# Side chains at a strand edge: a minibinder for an SHSP domain

How does a small protein grip a surface made of exposed backbone, small nonpolar side chains and scattered charges? Every polar group it covers gives up water and needs a new partner, and every side chain has to fit the space available. That was the problem posed by this site on an SHSP domain-containing protein from Halobacteria.

The target sequence: MDSIREIGESVGNSVVERVGRAMSRAQERTPLPVDLLESEDAYLAVFDAPGARTTDVQVQYNDGAVEVRIDRFRGFHEGFEMRYPGRGLSLDGRVELPDDARVDAEAATATLQDNGTLHVRVPKRETTGEEIEVDDADGEETEG

The starting minibinder, 63 residues long: GPPGLFPVQSEEGYVIQLRDDYGGFFRVQFDLKGNEISLESNYPPEVAERLRRRAYEIIRRLQ

Predicted complex (target, then binder):
């Protein structure tokens, strides 16, 4: 009877591991939750970034949106065996800024907080942006 | 415009990195004072150098 229980446990372990991998993939398909906040001089995107170190995180500003990619790792746990690999490792998040946002993407920064959130601050551009340059007015080199 | 690189800060310093879908990567780490701690890349040297210069420009702005 011990061998039957051992066989059943082995089969159960294989199923549990496969379910874990399915849950991992499901998480990887789900966008990271994000809040978008706005102040007088900046936008702030707050992403969930659970279990990420700074080396696991990429941030980009593309086409009016903040994009985050997290490639995190399972830690090595000596003396332990993986039974349920349920954590997603490649996570993505995105938030679009308002259509009328005028930003200085070159000045944007990200800070990984101890509580597992990623704060992405995108400063607003000063009032003399490219649209004003087309219309003449004051400002930079395109004044006529 | 082309995608921008972002510094990711923590209490220990800054990381600026890029990973593409083809296994290419670039990573540079700085301490909070802006000193380079490490540089890793599998891009061609001229590409990695261009990215490193960009990363330095970003970090200097934050100092």
């Amino acid at each position: 009877m011990d061998s039957i229980r051992e066989i059943g446990e082995s089969v159960g372990n294989s199923v549990v591991e496969r379910v874990g991998r399915a849950m991992s993939r499901a998480q990887e398909r789900t966008p990271l939750p994000v809040d978008l906040l706005e102040s007088e001089d900046a936008y702030l995107a707050v992403f969930d970034a659970p279990g990420a170190r700074t080396t696991d995180v990429q941030v980009q500003y593309n086409d009016g949106a903040v994009e985050v990619r997290i490639d995190r790792f399972r830690g090595f746990h000596e003396g332990f065996e993986m039974r349920y690999p349920g954590r997603g490792l490649s996570l993505d998040g995105r938030v679009e800024l308002p259509d009328d946002a005028r930003v200085d993407a070159e000045a944007a920064t990200a800070t990984l907080q101890d509580n597992g959130t990623l704060h992405v601050r995108v400063p607003k551009r000063e009032t003399t942006g490219e649209e004003i340059e087309v219309d003449d007015a004051d400002g930079e080199e395109t004044e006529g | 415009g082309p995608p921008g690189l972002f510094p990711v800060q923590s209490e220990e310093g800054y990381v600026i990195q890029l990973r593409d879908d083809y296994g290419g990567f670039f990573r540079v780490q700085f301490d909070l004072k802006g000193n380079e701690i490490s540089l890793e890349s599998n891009y061609p040297p001229e590409v990695a150098e261009r990215l490193r210069r960009r990363a330095y420009e970003i970090i200097r702005r934050l100092q």

All structures and effects on binding here are a prediction model's presumably reasonable guesses, not measurements. Each variant carried substitutions in the binder and was compared with the current lead, initially the starting design.

## 1. V8H + V15L + Q17F

Predicted binding deteriorated after V8H + V15L + Q17F. Both binder valines had rested against target Thr54, while binder Gln17 had hydrogen-bonded to the backbone of target Thr55 and Val57. A phenylalanine side chain cannot make those bonds, but the variant could not be placed reliably, so the cause remained open.

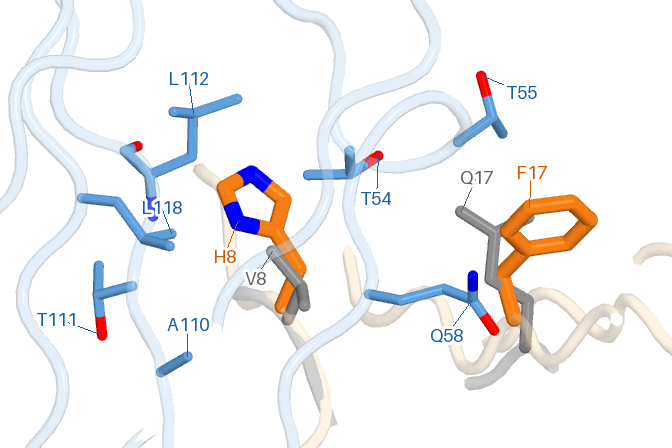
V8H and Q17F are overlaid on the earlier pose near target Thr54, Thr55 and Ala110, with old side chains gray, new ones orange and target residues blue. Throughout, dashed lines are the polar contacts of just the one model drawn; the discussion ignores those that don't recur across predictions.

## 2. F6I + I16V + Q17N

Computed affinity after F6I + I16V + Q17N stood far above that of the start, and this variant became the lead. In the binder's N-terminal loop, Ile6 kept phenylalanine's contacts, reached target Tyr61 and formed a backbone hydrogen bond with target Val59. Binder Gly4 also paired with the Tyr61 backbone.

On the binder's first strand, Val16 made no steady contact, and Asn17 retained only the bond to target Thr55. The smaller residue at position 6 may have let the loop settle along the target strand, although no substitution was tested alone.

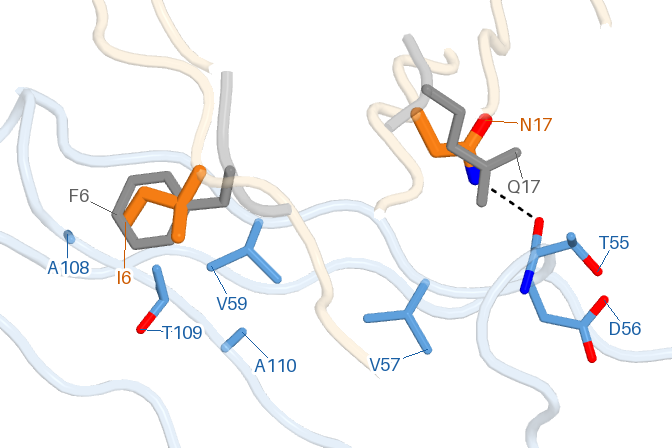
F6I and Q17N are shown with target Thr55, Val57, Val59 and Ala108.

## 3. G4P + R19Y

With G4P + R19Y in place, the target was predicted to be engaged worse than by the lead. Binder Pro4 preserved the backbone bond to target Tyr61. Binder Tyr19 lay against target Gln58 and Arg69, whereas arginine had touched Asp71. Either proline's stiffness or tyrosine's bulk could have been responsible.

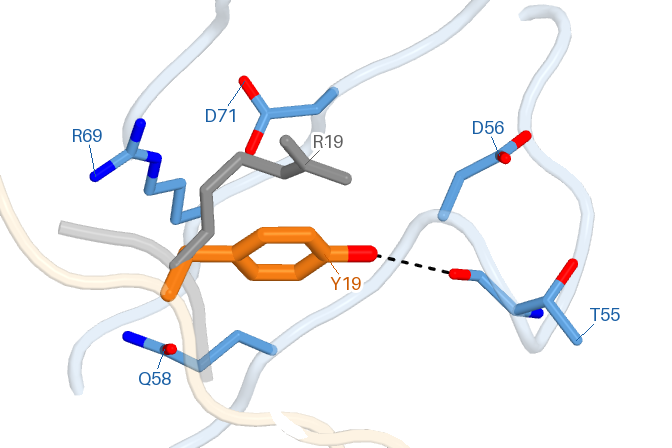
R19Y is shown beside target Gln58, Arg69 and Asp71.

## 4. N17Q + L18I

The modelled interaction of the N17Q + L18I variant kept the strength of the lead, which stayed in place. The longer binder Gln17 added a hydrogen bond to the backbone of target Val57, with no evident net benefit. Either side chain at position 18 only grazed target Gln58 and Gln60.

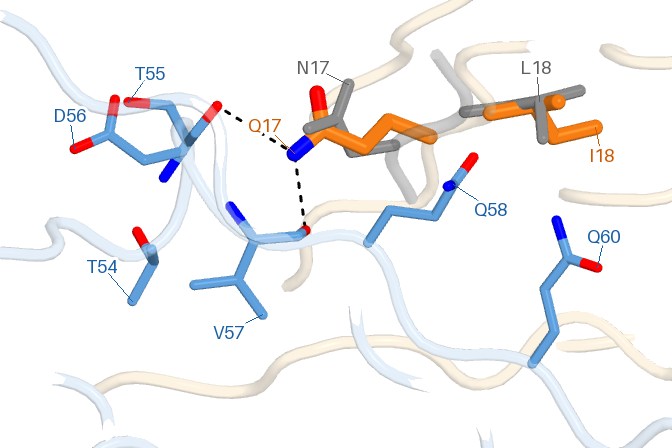
N17Q and L18I appear with target Thr55, Val57, Gln58 and Gln60.

## 5. I6W

Predicted binding deteriorated sharply after I6W, and no dependable pose emerged. Binder Ile6 had nestled among target Val59, Tyr61, Ala108 and Val120, a space probably too small for tryptophan's double ring.

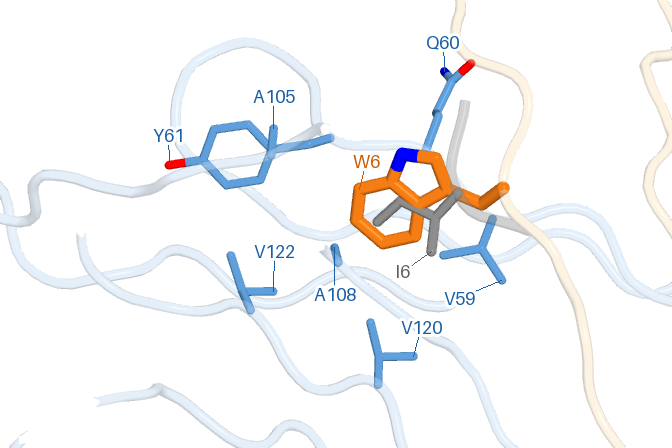
I6W is shown among target Val59, Tyr61, Ala108 and Val120.

## 6. V8I

Expected affinity after V8I stood level with that of the lead, and valine was retained. Isoleucine still touched target Thr54 and Val57 but exchanged Ala110 for Val59, apparently an even trade of nonpolar contacts.

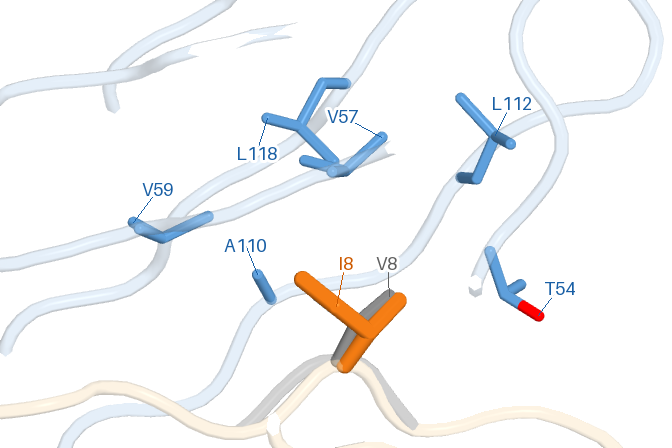
V8I appears near target Thr54, Val57, Val59 and Ala110.

## 7. G4H

With G4H in place, modelled engagement of the target was better, giving a new lead. Binder His4 kept the backbone bond to target Tyr61 and added packing against Ala105. Glycine has no side chain to cover that small nonpolar patch, which plausibly explained the gain.

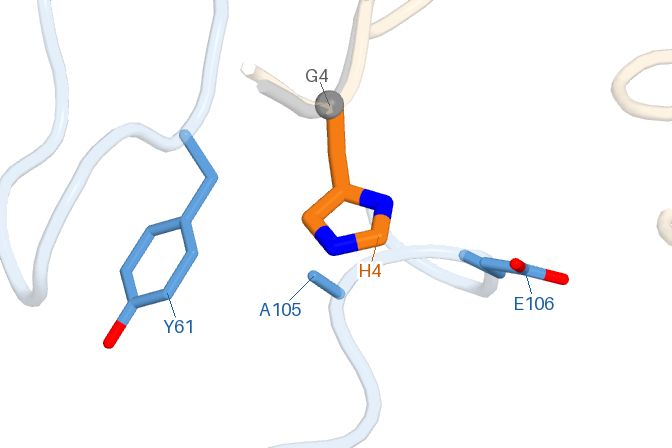
G4H is shown with target Tyr61, Ala105 and Glu106.

## 8. R61K

The R61K variant matched the lead in predicted strength and was not carried forward. From the binder's helix, lysine formed the same salt bridges to target Asp104 and Glu106 as arginine had, suggesting that either cation served.

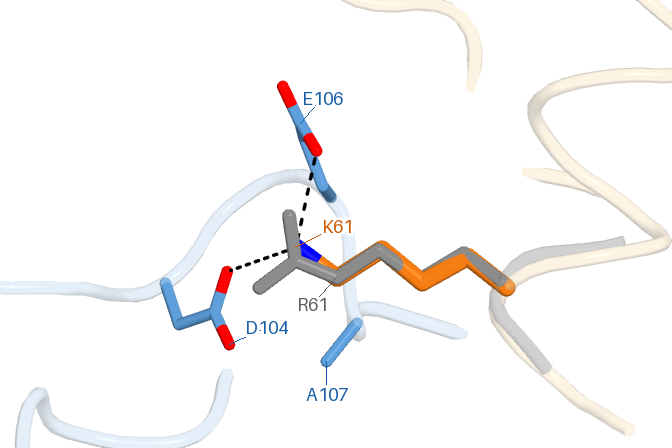
R61K appears beside target Asp104 and Glu106.

## 9. Q9L + N17M + L62K

Computed binding deteriorated greatly after Q9L + N17M + L62K. Binder Leu9 kept its backbone bond to target Ala110, but Met17 lost the bonds that asparagine made in this lead to the backbone of target Thr55 and Val57. Binder Lys62 replaced packing against target Ala107 and Thr109 with hydrogen bonds. The penalty could not be assigned to any one change.

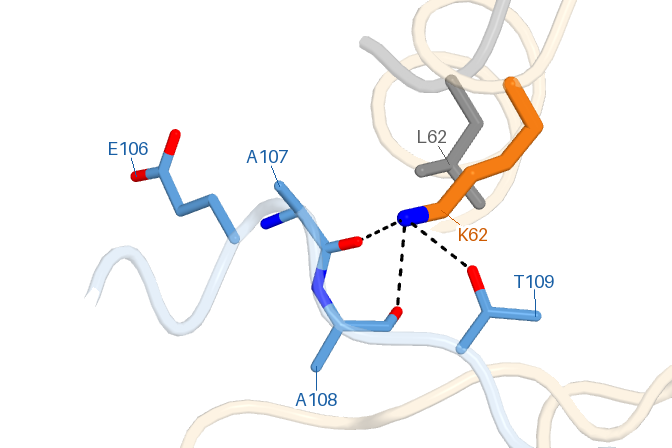
L62K is shown with target Ala107, Ala108 and Thr109.

## 10. I6Y

Predicted affinity after I6Y fell far below that of the lead. As with tryptophan, the binder had no trustworthy placement. The recess beside target Val59 and Ala108 had accepted isoleucine, and phenylalanine before it, but seemed unable to take a larger, more polar aromatic group.

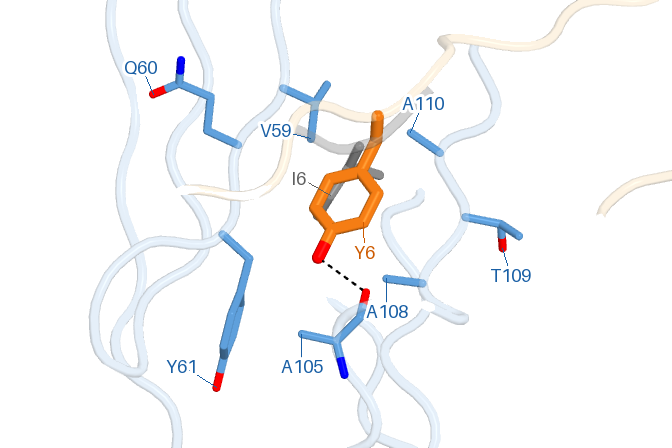
I6Y appears among target Val59, Tyr61 and Ala108.

## 11. L62K

With L62K alone, the target was engaged worse in the model. Lysine hydrogen-bonded to the backbone of target Ala107 and Ala108 but gave up leucine's packing on Ala107 and Thr109, and binder Ile6 lost touch with target Tyr61 and Val120. The new bonds, competing with water, probably could not repay the lost packing.

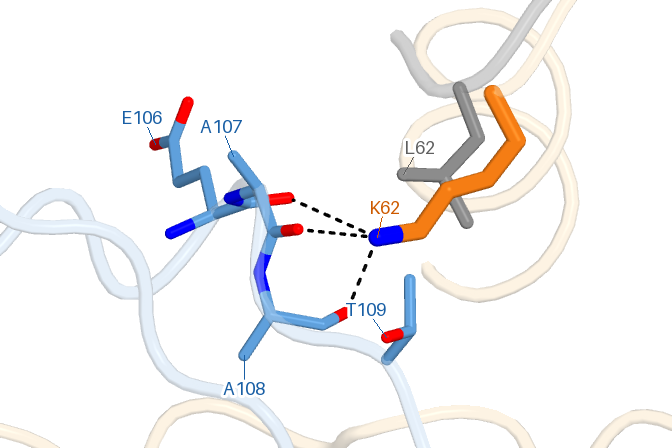
L62K is drawn beside target Glu106 through Thr109.

## 12. Q29M

The computed interaction of the Q29M variant was about as strong as that of the lead, so glutamine stayed. On the binder's second strand, methionine leaned on target Thr55, which glutamine had only brushed. The extra contact apparently mattered little.

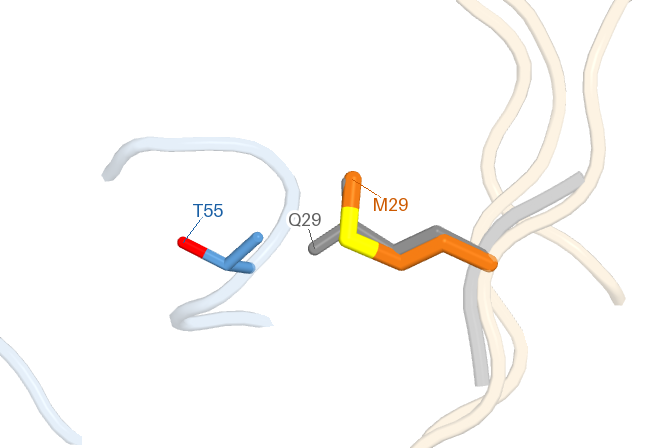
Q29M is shown next to target Thr55.

## 13. L5E + D21E

Modelled binding weakened after L5E + D21E. Binder Glu5 gained a hydrogen bond to target Gln60, which leucine had scarcely touched, but Glu21 lost the salt bridge from binder Asp21 to target Arg69. That loss may have outweighed the gain, since keeping a charge does not guarantee keeping its geometry.

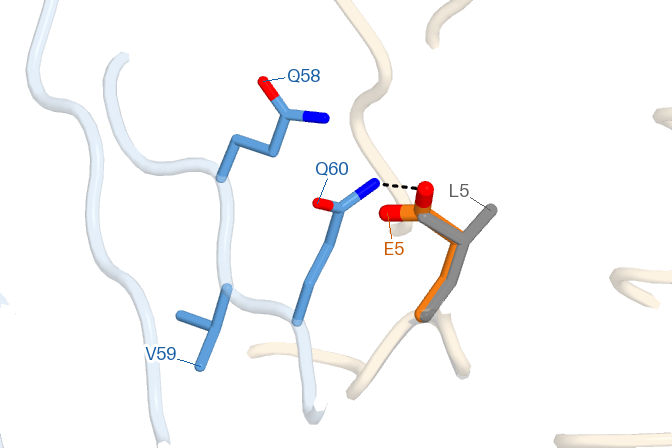
L5E appears with target Gln58, Val59 and Gln60.

## 14. R27V

Expected affinity after R27V was on a par with that of the lead, which was kept. Valine lost arginine's packing and hydrogen bond at target Thr55. Binder Gln29 now touched that threonine, perhaps compensating.

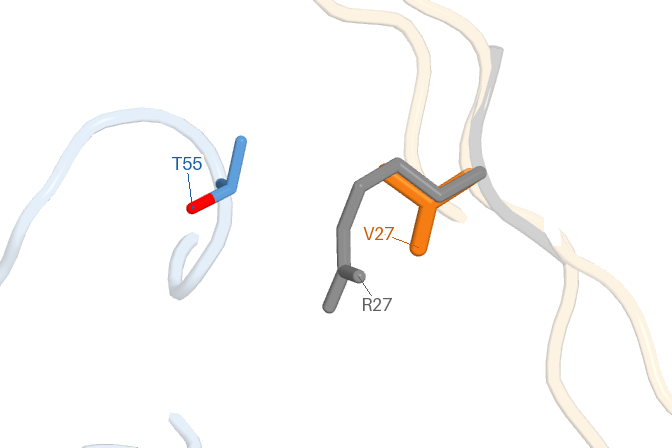
R27V is shown near target Thr55.

## 15. R19L + R61Q

With R19L + R61Q in place, predicted engagement improved, and the variant took the lead. Binder Leu19 kept the backbone hydrogen bond to target Gln58 and packed against Gln58 and Arg69 as well as Asp71. The backbone of binder Asp20 also bonded to target Arg69.

Binder Gln61 traded arginine's salt bridges for a hydrogen bond to target Glu106. Leucine may have helped by covering the carbon stems of polar side chains and removing a positive charge near Arg69, but its effect was not isolated.

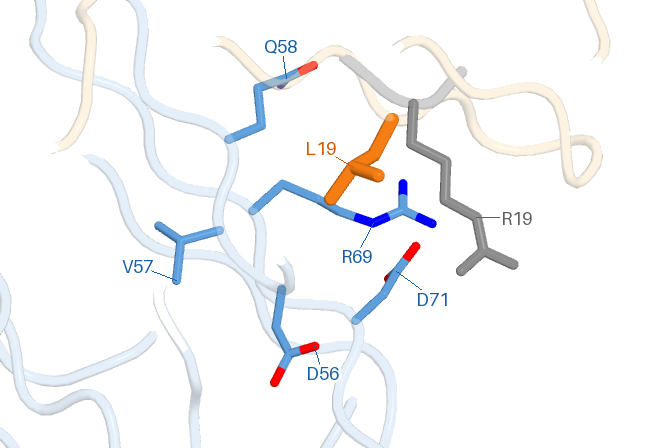
R19L appears among target Gln58, Arg69 and Asp71.

## 16. Q9H + L19Q

The Q9H + L19Q variant lost a great deal of predicted strength against the current lead. Both positions kept their backbone hydrogen bonds, but binder Gln19 lacked leucine's packing on target Gln58, Arg69 and Asp71. That was a plausible cause, though histidine may have contributed.

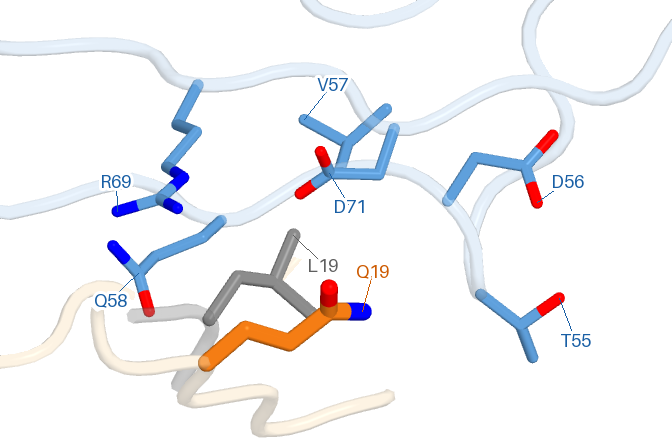
L19Q is shown with target Gln58, Arg69 and Asp71.

## What this target wants from a binder

The best design overall was variant 15, which carried G4H + F6I + I16V + Q17N + R19L + R61Q and was predicted to bind far better than the start.

Its sequence: GPPHLIPVQSEEGYVVNLLDDYGGFFRVQFDLKGNEISLESNYPPEVAERLRRRAYEIIRQLQ

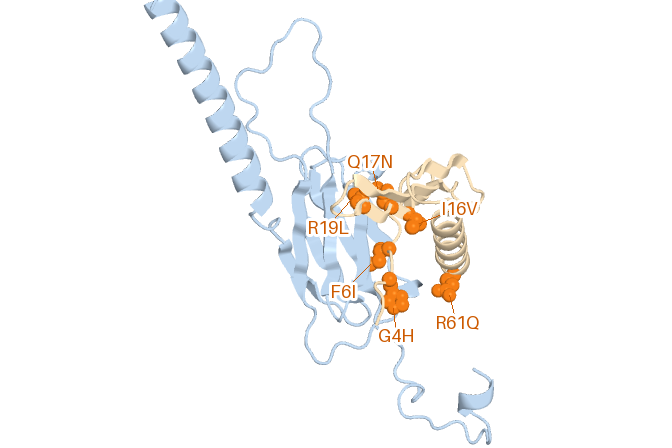
The final complex is shown with the target pale blue, the binder pale orange and side chains that differ from the start as orange spheres.

The predictions favored a binder loop that paired its backbone with target Val59, Tyr61 and Ala110. Within that loop, they preferred histidine to glycine at position 4 and a compact, branched isoleucine at 6, while valine and isoleucine served equally at 8. On the helix, they preferred nonpolar leucine at 62, against target Ala107 and Thr109.

Less directly, combined substitutions pointed to an amide at binder position 17 to satisfy the target's backbone, leucine at 19 to cover Gln58 and Arg69, and aspartate at 21 to pair with Arg69. Binder positions 27, 29 and 61 tolerated the changes tried.

The predictions argued most clearly against tryptophan or tyrosine at position 6, then against lysine at 62, and more tentatively against nonpolar residues at 17 or giving up leucine's packing at 19.